Minibinder variants against Thermoflavifilum LptC

Target, the LPS export ABC transporter periplasmic protein LptC from Thermoflavifilum: MMLRVDQYMGLLAAGLVLCVNTGCVNKLEDIHALHAPFINVETADSVRILYSQNGRVRAEIQAPYLKHYQTDTPRVVMYGGLQAHFFNDSLQVESTLTAEKGVLYEENNRIAVEHHVVVMNVKGERLECDSLYWDPSRQIFVAPGRVKITTASQLIYGKGLEASADFTTYKVLQVENSQIMVNKSELPGS

Starting minibinder: NFDPANPAYRLEFDLDRRTMLAIPLEDPSRRREVPLTDDEVAAIAAGFARDPIRDAEFPDLPDGSTRFRFFADGERLNITVPPLN

The two are predicted to dock like this:
């Protein structure tokens, strides 16, 4: 069940005030979800995450649902579809990402997104893959599986991809059958 | 009339079979299959691979903490992730 926040005259503000604590909405949904049992799992709806580094916002991530597992594999899972905006130093959106699910593994700070991952960069290039993760030691995104890249003139298939944080520089590790649109004058002699 | 500056063909590469299929966009039924040499396959694959990633342009600050701030149903959740190595 998703709570919709609308602009109301006065009465909505009273309802929102009642849900100011981080646990209130989660506890209500646990009770309403019928024996959402004792588990070291916190839930939240309509999640918006701001990632900051050195006091600078670098990304904004939104999802309708979040689970925070405080188990022997502590992790944060965002699901129901997520959208991320990545910002340049001027806080302009320089790339966007959508996926069905995201996971932050708290023990190693690994962040992964999964299922129908789509990235659009500032050049209008589109990357599609099934799984993409951030490697913080190398400061790159990695897609270990098959990738599809669409540009104005090219359709590139490959296996494995490494990309810069803004997705404007990337390398396809194993190129597969691909396509290009060319002008007549660009063909090799006929 | 067709504009010669517009794309006129789609080239489809089968690198395992070492072939290229040239498809005229005005009349796809006149497509032609062209054999490729090993050197041509290597050059085509390199052309699609793209430039190396520029790791040095995004150094991680060694003392930086990463903080995720969540906004959910009028509440704020903070999860702080310590820096990695």
């Amino acid at each position: 069940m998703m709570l919709r926040v609308d602009q109301y005259m006065g009465l909505l503000a009273a309802g929102l005030v009642l849900c100011v604590n981080t646990g209130c909405v989660n506890k209500l949904e646990d009770i309403h979800a019928l024996h959402a049992p004792f588990i070291n799992v916190e839930t939240a709806d309509s999640v918006r995450i701001l990632y900051s580094q050195n006091g600078r916002v670098r990304a904004e991530i939104q999802a309708p649902y979040l689970k925070h597992y405080q188990t022997d594999t502590p992790r944060v899972v965002m699901y129901g579809g997520l959208q991320a905006h990545f910002f340049n130093d001027s806080l302009q959106v320089e790339s966007t990402l959508t996926a069905e699910k995201g996971v932050l593994y708290e023990e190693n700070n690994r962040i992964a997104v999964e299922h129908h991952v789509v990235v659009m960069n500032v050049k209008g290039e589109r990357l599609e893959c099934d799984s993409l993760y951030w490697d913080p030691s190398r400061q790159i995104f990695v897609a270990p599986g098959r990738v599809k890249i669409t540009t104005a003139s090219q359709l590139i298939y490959g296996k494995g991809l490494e990309a810069s944080a803004d997705f404007t520089t990337y390398k396809v590790l194993q190129v597969e059958n691909s396509q290009i649109m060319v002008n007549k004058s660009e063909l090799p002699g006929s | 009339n067709f504009d010669p500056a517009n794309p006129a063909y789609r080239l489809e590469f089968d690198l395992d079979r070492r072939t290229m299929l040239a498809i005229p966009l005005e009349d796809p039924s006149r497509r032609r299959e062209v054999p490729l040499t090993d050197d041509e396959v290597a050059a085509i694959a390199a052309g699609f691979a793209r430039d190396p990633i520029r790791d040095a342009e995004f150094p991680d600050l060694p003392d930086g903490s990463t903080r995720f701030r969540f906004f959910a149903d009028g509440e704020r959740l903070n999860i702080t992730v310590p820096p990695l190595n």

All structures and binding outcomes here were computed rather than measured.

The first mutant combined L11Y and F71N. Binder Leu11 made a backbone hydrogen bond with target Ile180 and lay against Ile180 and Val182, while binder Phe71 paired with the backbone of target Arg48 and touched Leu50. Computed binding fell sharply, and the starting design remained the baseline. The mutant could not be placed reliably on the target. Both swaps altered strands that paired with the target, so either could have been responsible.

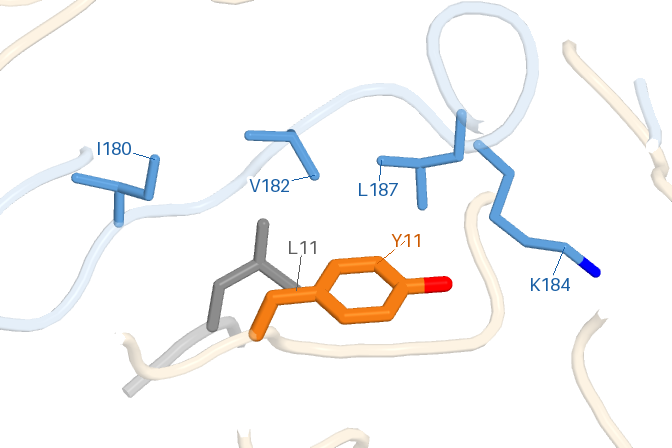
L11Y near target Ile180, Val182, Lys184 and Leu187, with the old side chain gray, the new one orange and target residues blue. These views use one predicted model apiece and draw its polar contacts as dashes; the text follows the consensus of the predictions, so the two can differ.

L11N and E12R changed the same leucine and its strand neighbor, binder Glu12, which rested on target Gln179. The pair was predicted to destabilize the complex severely, and no dependable binding geometry emerged. A polar amide may have suited the hydrophobic target Ile180 and Val182 poorly, though the charge reversal could also have contributed.

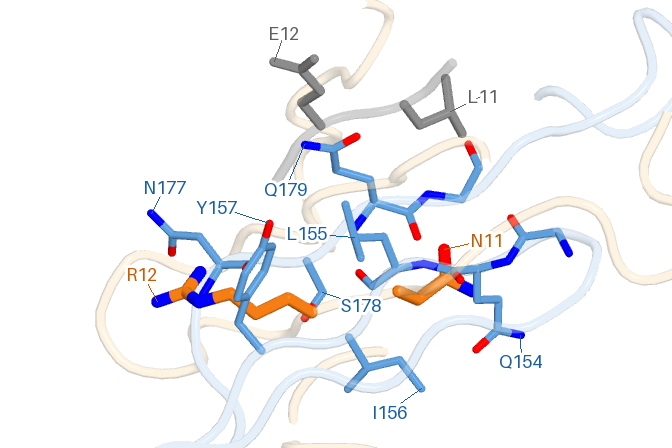
L11N and E12R overlaid on the baseline pose, with target residues including Ile156, Gln179 and Ile180.

L11N was next paired with D73N, in a binder loop where Asp73 only grazed target Asp45 and Ser46. This mutant was expected to be a much weaker binder, and its position on the target was uncertain. Suspicion fell on the repeated L11N, although that swap was never tested alone.

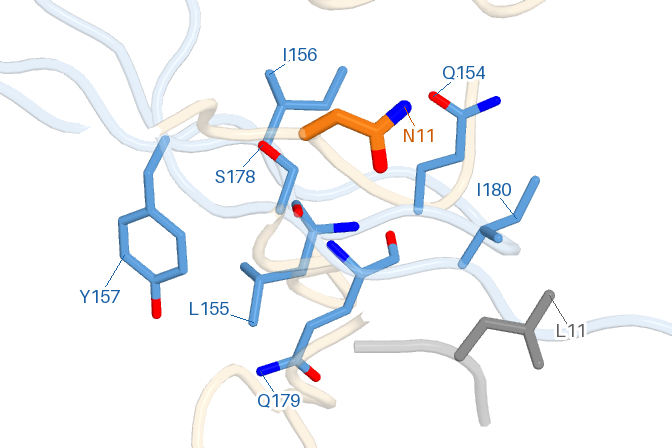
L11N overlaid on the baseline pose, with target residues including Gln154, Ile156 and Ile180.

E75M replaced binder Glu75, a strand residue with no consistent target contact. The result was a large predicted loss, with no trustworthy model of the complex. The contacts offered no explanation.

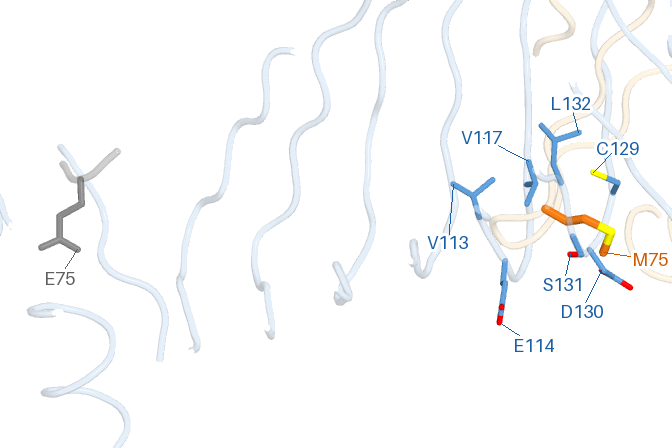
E75M overlaid on the baseline pose, with target residues including Val113, Glu114 and Asp130.

D51V and P59E came together. Binder Asp51, in a loop, brushed target Thr169, Tyr170 and Lys171, and binder Pro59, in a strand, had no lasting partner. Computed binding rose greatly, and both swaps entered the baseline. Neither new residue held a steady target contact, but the binder shifted. Its Phe2 and the backbone of its Asn6 reached target Asn183, its Arg10 replaced its Glu12 against target Gln179, and its Arg50 lost a hydrogen bond to target Tyr170. Proline lacks a backbone NH, so removing it may have regularized the strand, but the two swaps could not be credited separately.

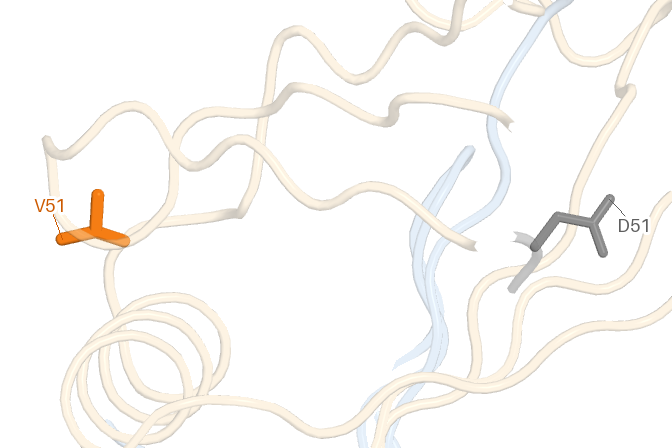
D51V with the earlier binder overlaid on the mutant's pose, and no target residue near enough to draw.

F58A removed a ring from that same binder strand, where Phe58 leaned on target Asn183 and Lys184. The swap was predicted to stabilize the complex and was carried forward. Ala58 formed backbone hydrogen bonds with target Asn183 and Ser185, and binder Glu57 gained a hydrogen bond to Ser185. The smaller side chain probably let the two backbones approach closely enough to pair.

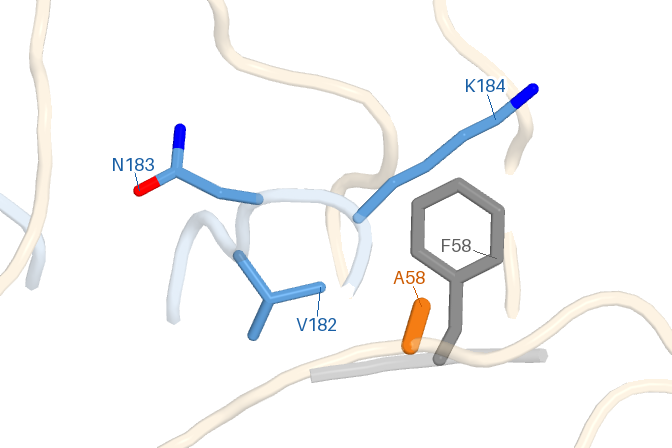
F58A with target Val182, Asn183 and Lys184.

F2P and L11V altered two hydrophobic contacts. Binder Phe2 spread over target Ala152, Ser153 and Met181 through Asn183, and binder Leu11 still touched target Ile180 and Val182. Computed binding went down. Pro2 had no stable contact, whereas Val11 kept the backbone bond and its packing against target Val182. Losing the broad aromatic contact seemed the likelier cause, though it was not isolated.

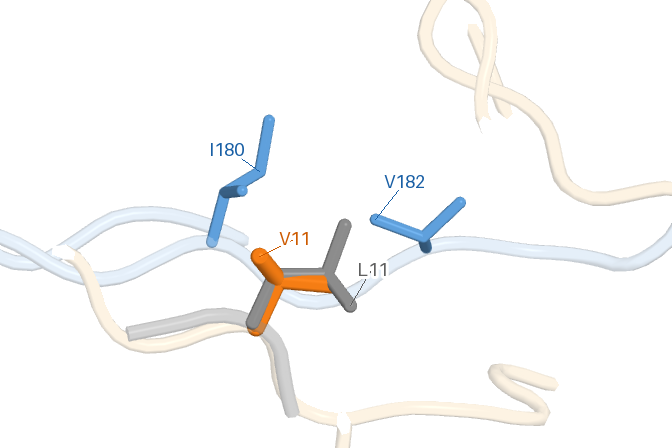
L11V with target Ile180 and Val182.

A49W enlarged binder Ala49, a helix residue whose backbone hydrogen-bonded to that of target Val172. A large predicted loss followed. Trp49 lay against target Lys171, but the backbone bond was gone, and binder Phe48 no longer reached target Gln179. The bulky indole probably kept the helix from seating closely.

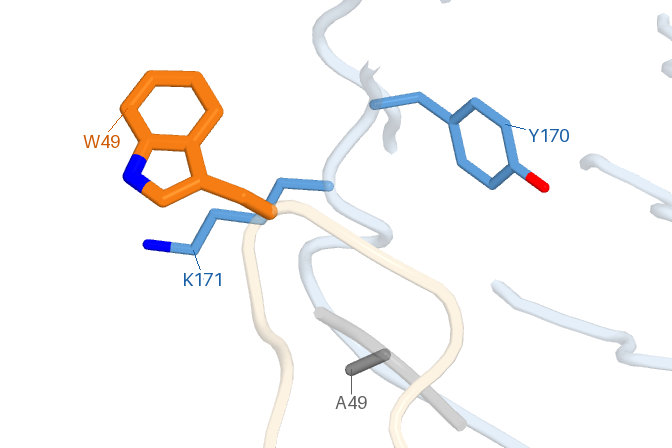
A49W with target Tyr170 and Lys171, the earlier binder overlaid on the mutant's pose.

F68Y added a hydroxyl to binder Phe68, a strand residue that sat against target Val182 in this baseline. The mutant was expected to be a weaker binder. Tyr68 still touched that valine, but binder Leu11 and Ala56 no longer did. The polar group may have been hard to accommodate in this nonpolar cluster.

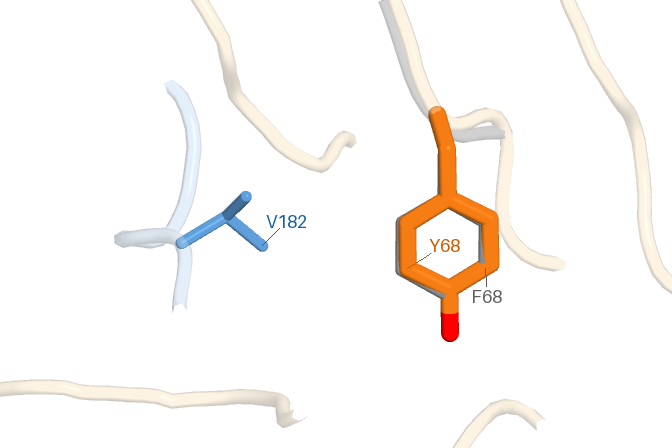
F68Y with target Val182.

F13S changed binder Phe13, whose strand backbone paired with target Ser178. Computed binding dropped steeply. Ser13 kept the pairing and even added a hydrogen bond to the same serine, so its contacts did not account for the loss. The ring may have supported the binder's own fold in a way that a small polar side chain could not.

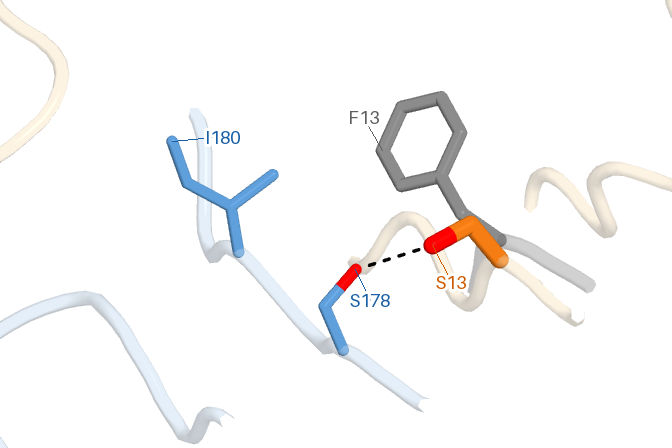
F13S with target Ser178 and Ile180.

L15V shortened binder Leu15, a loop residue resting on target Val175. Predicted binding was essentially unchanged, and the baseline kept its leucine. Val15 touched target Glu176 instead and made a backbone hydrogen bond to Asn177, apparently an even trade.

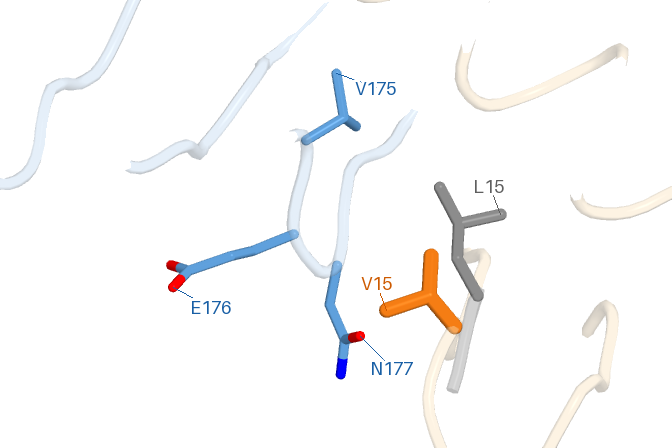
L15V with target Val175, Glu176 and Asn177.

A8Y and A49N replaced two binder alanines. Ala8 paired with the backbone of target Val182 and touched Asn183 and Lys184, while Ala49 held its backbone bond to target Val172. Together the swaps were predicted to destabilize the complex. Tyr8 preserved the alanine's contacts, but Asn49, like the tryptophan before it, gave up the backbone bond and met target Lys171. That pattern pointed toward binder position 49, without clearing A8Y.

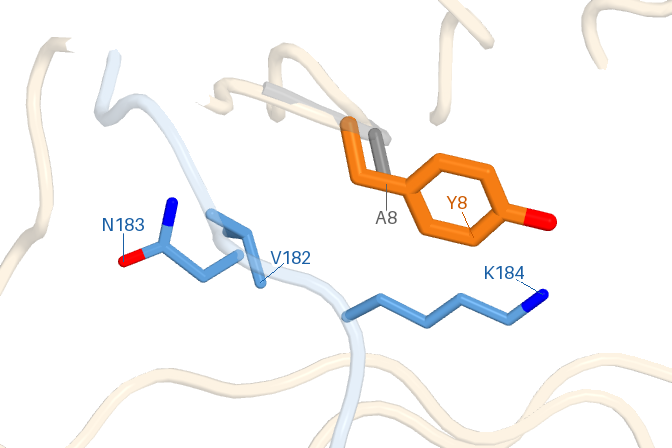
A8Y with target Val182, Asn183 and Lys184.

F48N swapped out binder Phe48, a helix residue nestled among target Gln154, Ile156, Val175, Ser178 and Gln179. The outcome was a predicted loss. Asn48 lost all these contacts and only skimmed target Val172, presumably because a short amide could not cover the partly hydrophobic patch that the ring had spanned.

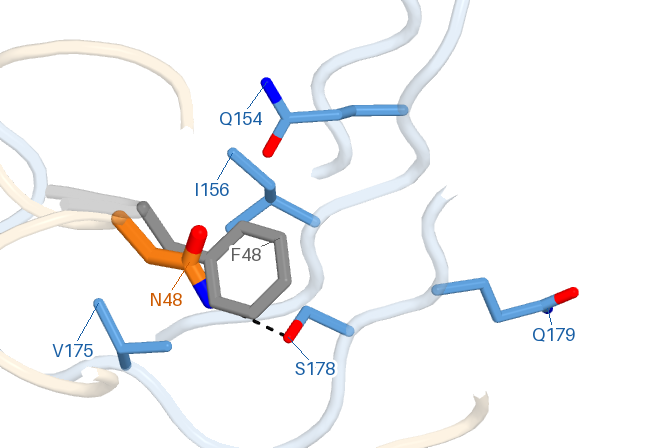
F48N with target Gln154, Ile156, Val175, Ser178 and Gln179.

L15K and A58G changed binder Leu15, which lay on target Val175, and binder Ala58, which paired with target Asn183 and Ser185. Computed binding declined. Lys15 hydrogen-bonded to the backbone of target Val175 and, through its own backbone, to Asn177, while Gly58 kept the alanine's bonds. However, binder Leu11 and Ala56 lost touch with target Val182, and binder Phe48 with target Gln154. Glycine's flexibility or lysine's charge may have loosened the fit.

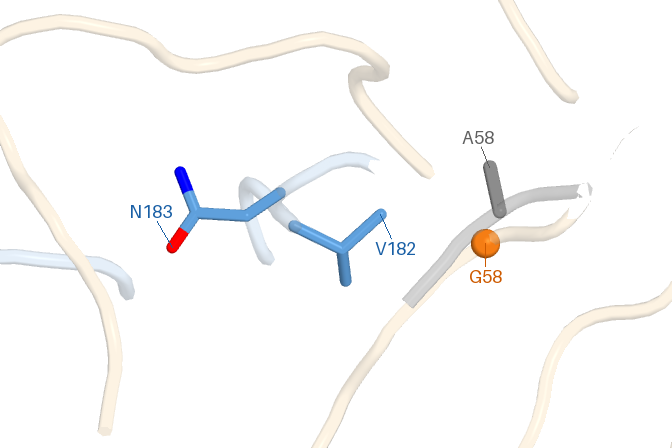
A58G with target Val182 and Asn183.

L11A trimmed the binder leucine that lay against target Ile180 and Val182. The mutant was expected to bind about as well as the baseline and was not adopted. Ala11 retained only the backbone bond to target Ile180, while binder Phe70 came into contact with that isoleucine, perhaps compensating. The leucine's bulk therefore looked dispensable in this pose, which added to the suspicion of F2P in the earlier pair.

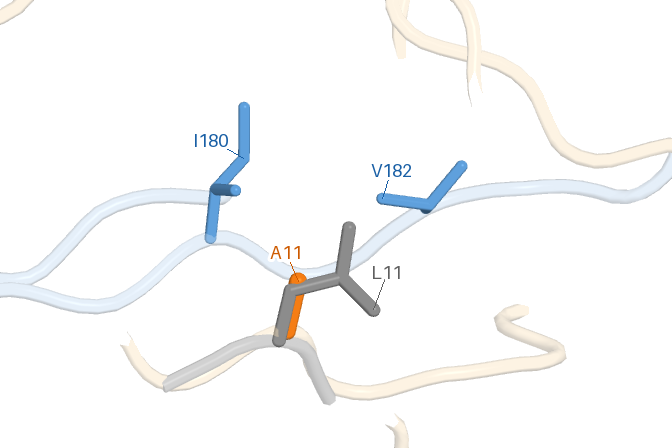
L11A with target Ile180 and Val182.

Y9F removed the hydroxyl from binder Tyr9, a strand residue that both touched target Val182 and paired with its backbone. Computed binding held level, and the baseline stood. Phe9 made the same contacts, suggesting that the hydroxyl contributed little.

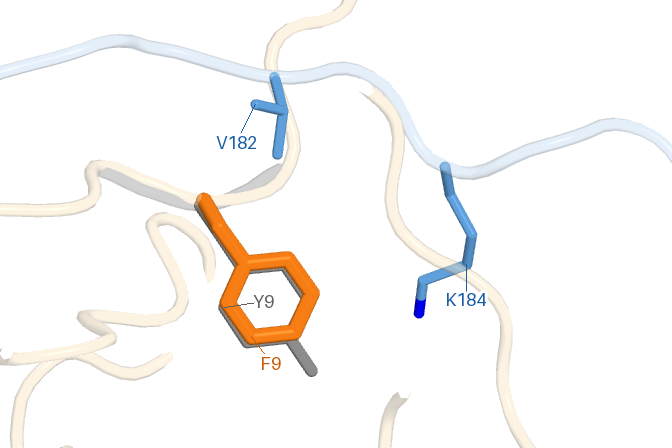
Y9F with target Val182 and Lys184.

E57Y replaced binder Glu57, a strand residue that lay against target Ser185 and hydrogen-bonded to it. There was no clear predicted gain or loss, and the swap was left out. Tyr57 stayed against the serine without the hydrogen bond. That bond also vanished in the other neutral mutants, so it was probably worth little.

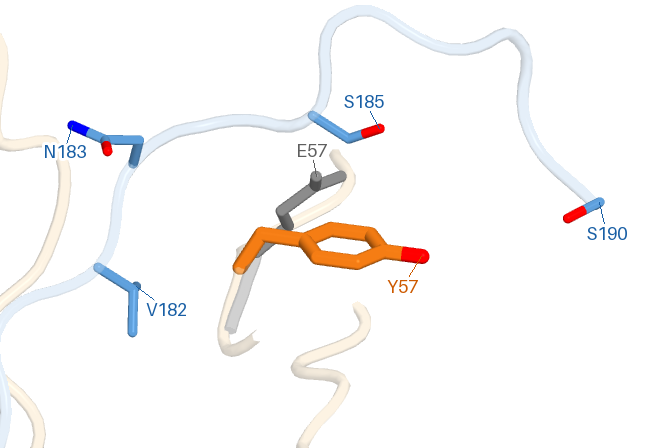
E57Y with target Val182, Asn183, Ser185 and Ser190.

The best design overall carried D51V, P59E and F58A. Its interface was modelled with confidence, and it was expected to be a much stronger binder than the starting design.

Its sequence: NFDPANPAYRLEFDLDRRTMLAIPLEDPSRRREVPLTDDEVAAIAAGFARVPIRDAEAEDLPDGSTRFRFFADGERLNITVPPLN

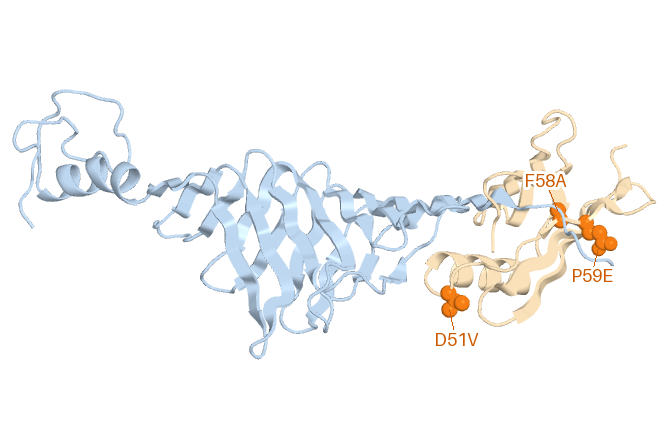
The whole final complex, with the target pale blue, the binder pale orange and the D51V, P59E and F58A side chains as orange spheres.

The predictions favored a binder that paired its backbone with target Ser178 through Ser185, using binder positions 8, 9, 11 and 13 on one strand and 58 on another. They favored alanine at binder positions 49 and 58, where the backbones met closely, and Val51 with Glu59 as a pair. Among the binder's larger side chains, phenylalanine was preferred at 48, by target Ile156 and Val175; at 68, by target Val182; at 13, for less evident reasons; and probably at 2, by target Met181 through Asn183. The binder tolerated Phe9, Ala11, Val15 and Tyr57 individually. The changes to avoid were bulk at 49 or 58, polar replacements for the phenylalanines at 13, 48 and 68, and, less certainly, tyrosine or asparagine at 11 and the Lys15 and Gly58 combination. Methionine at binder position 75 was also strongly disfavored in the starting design, although the residue it replaced made no steady contact with the target.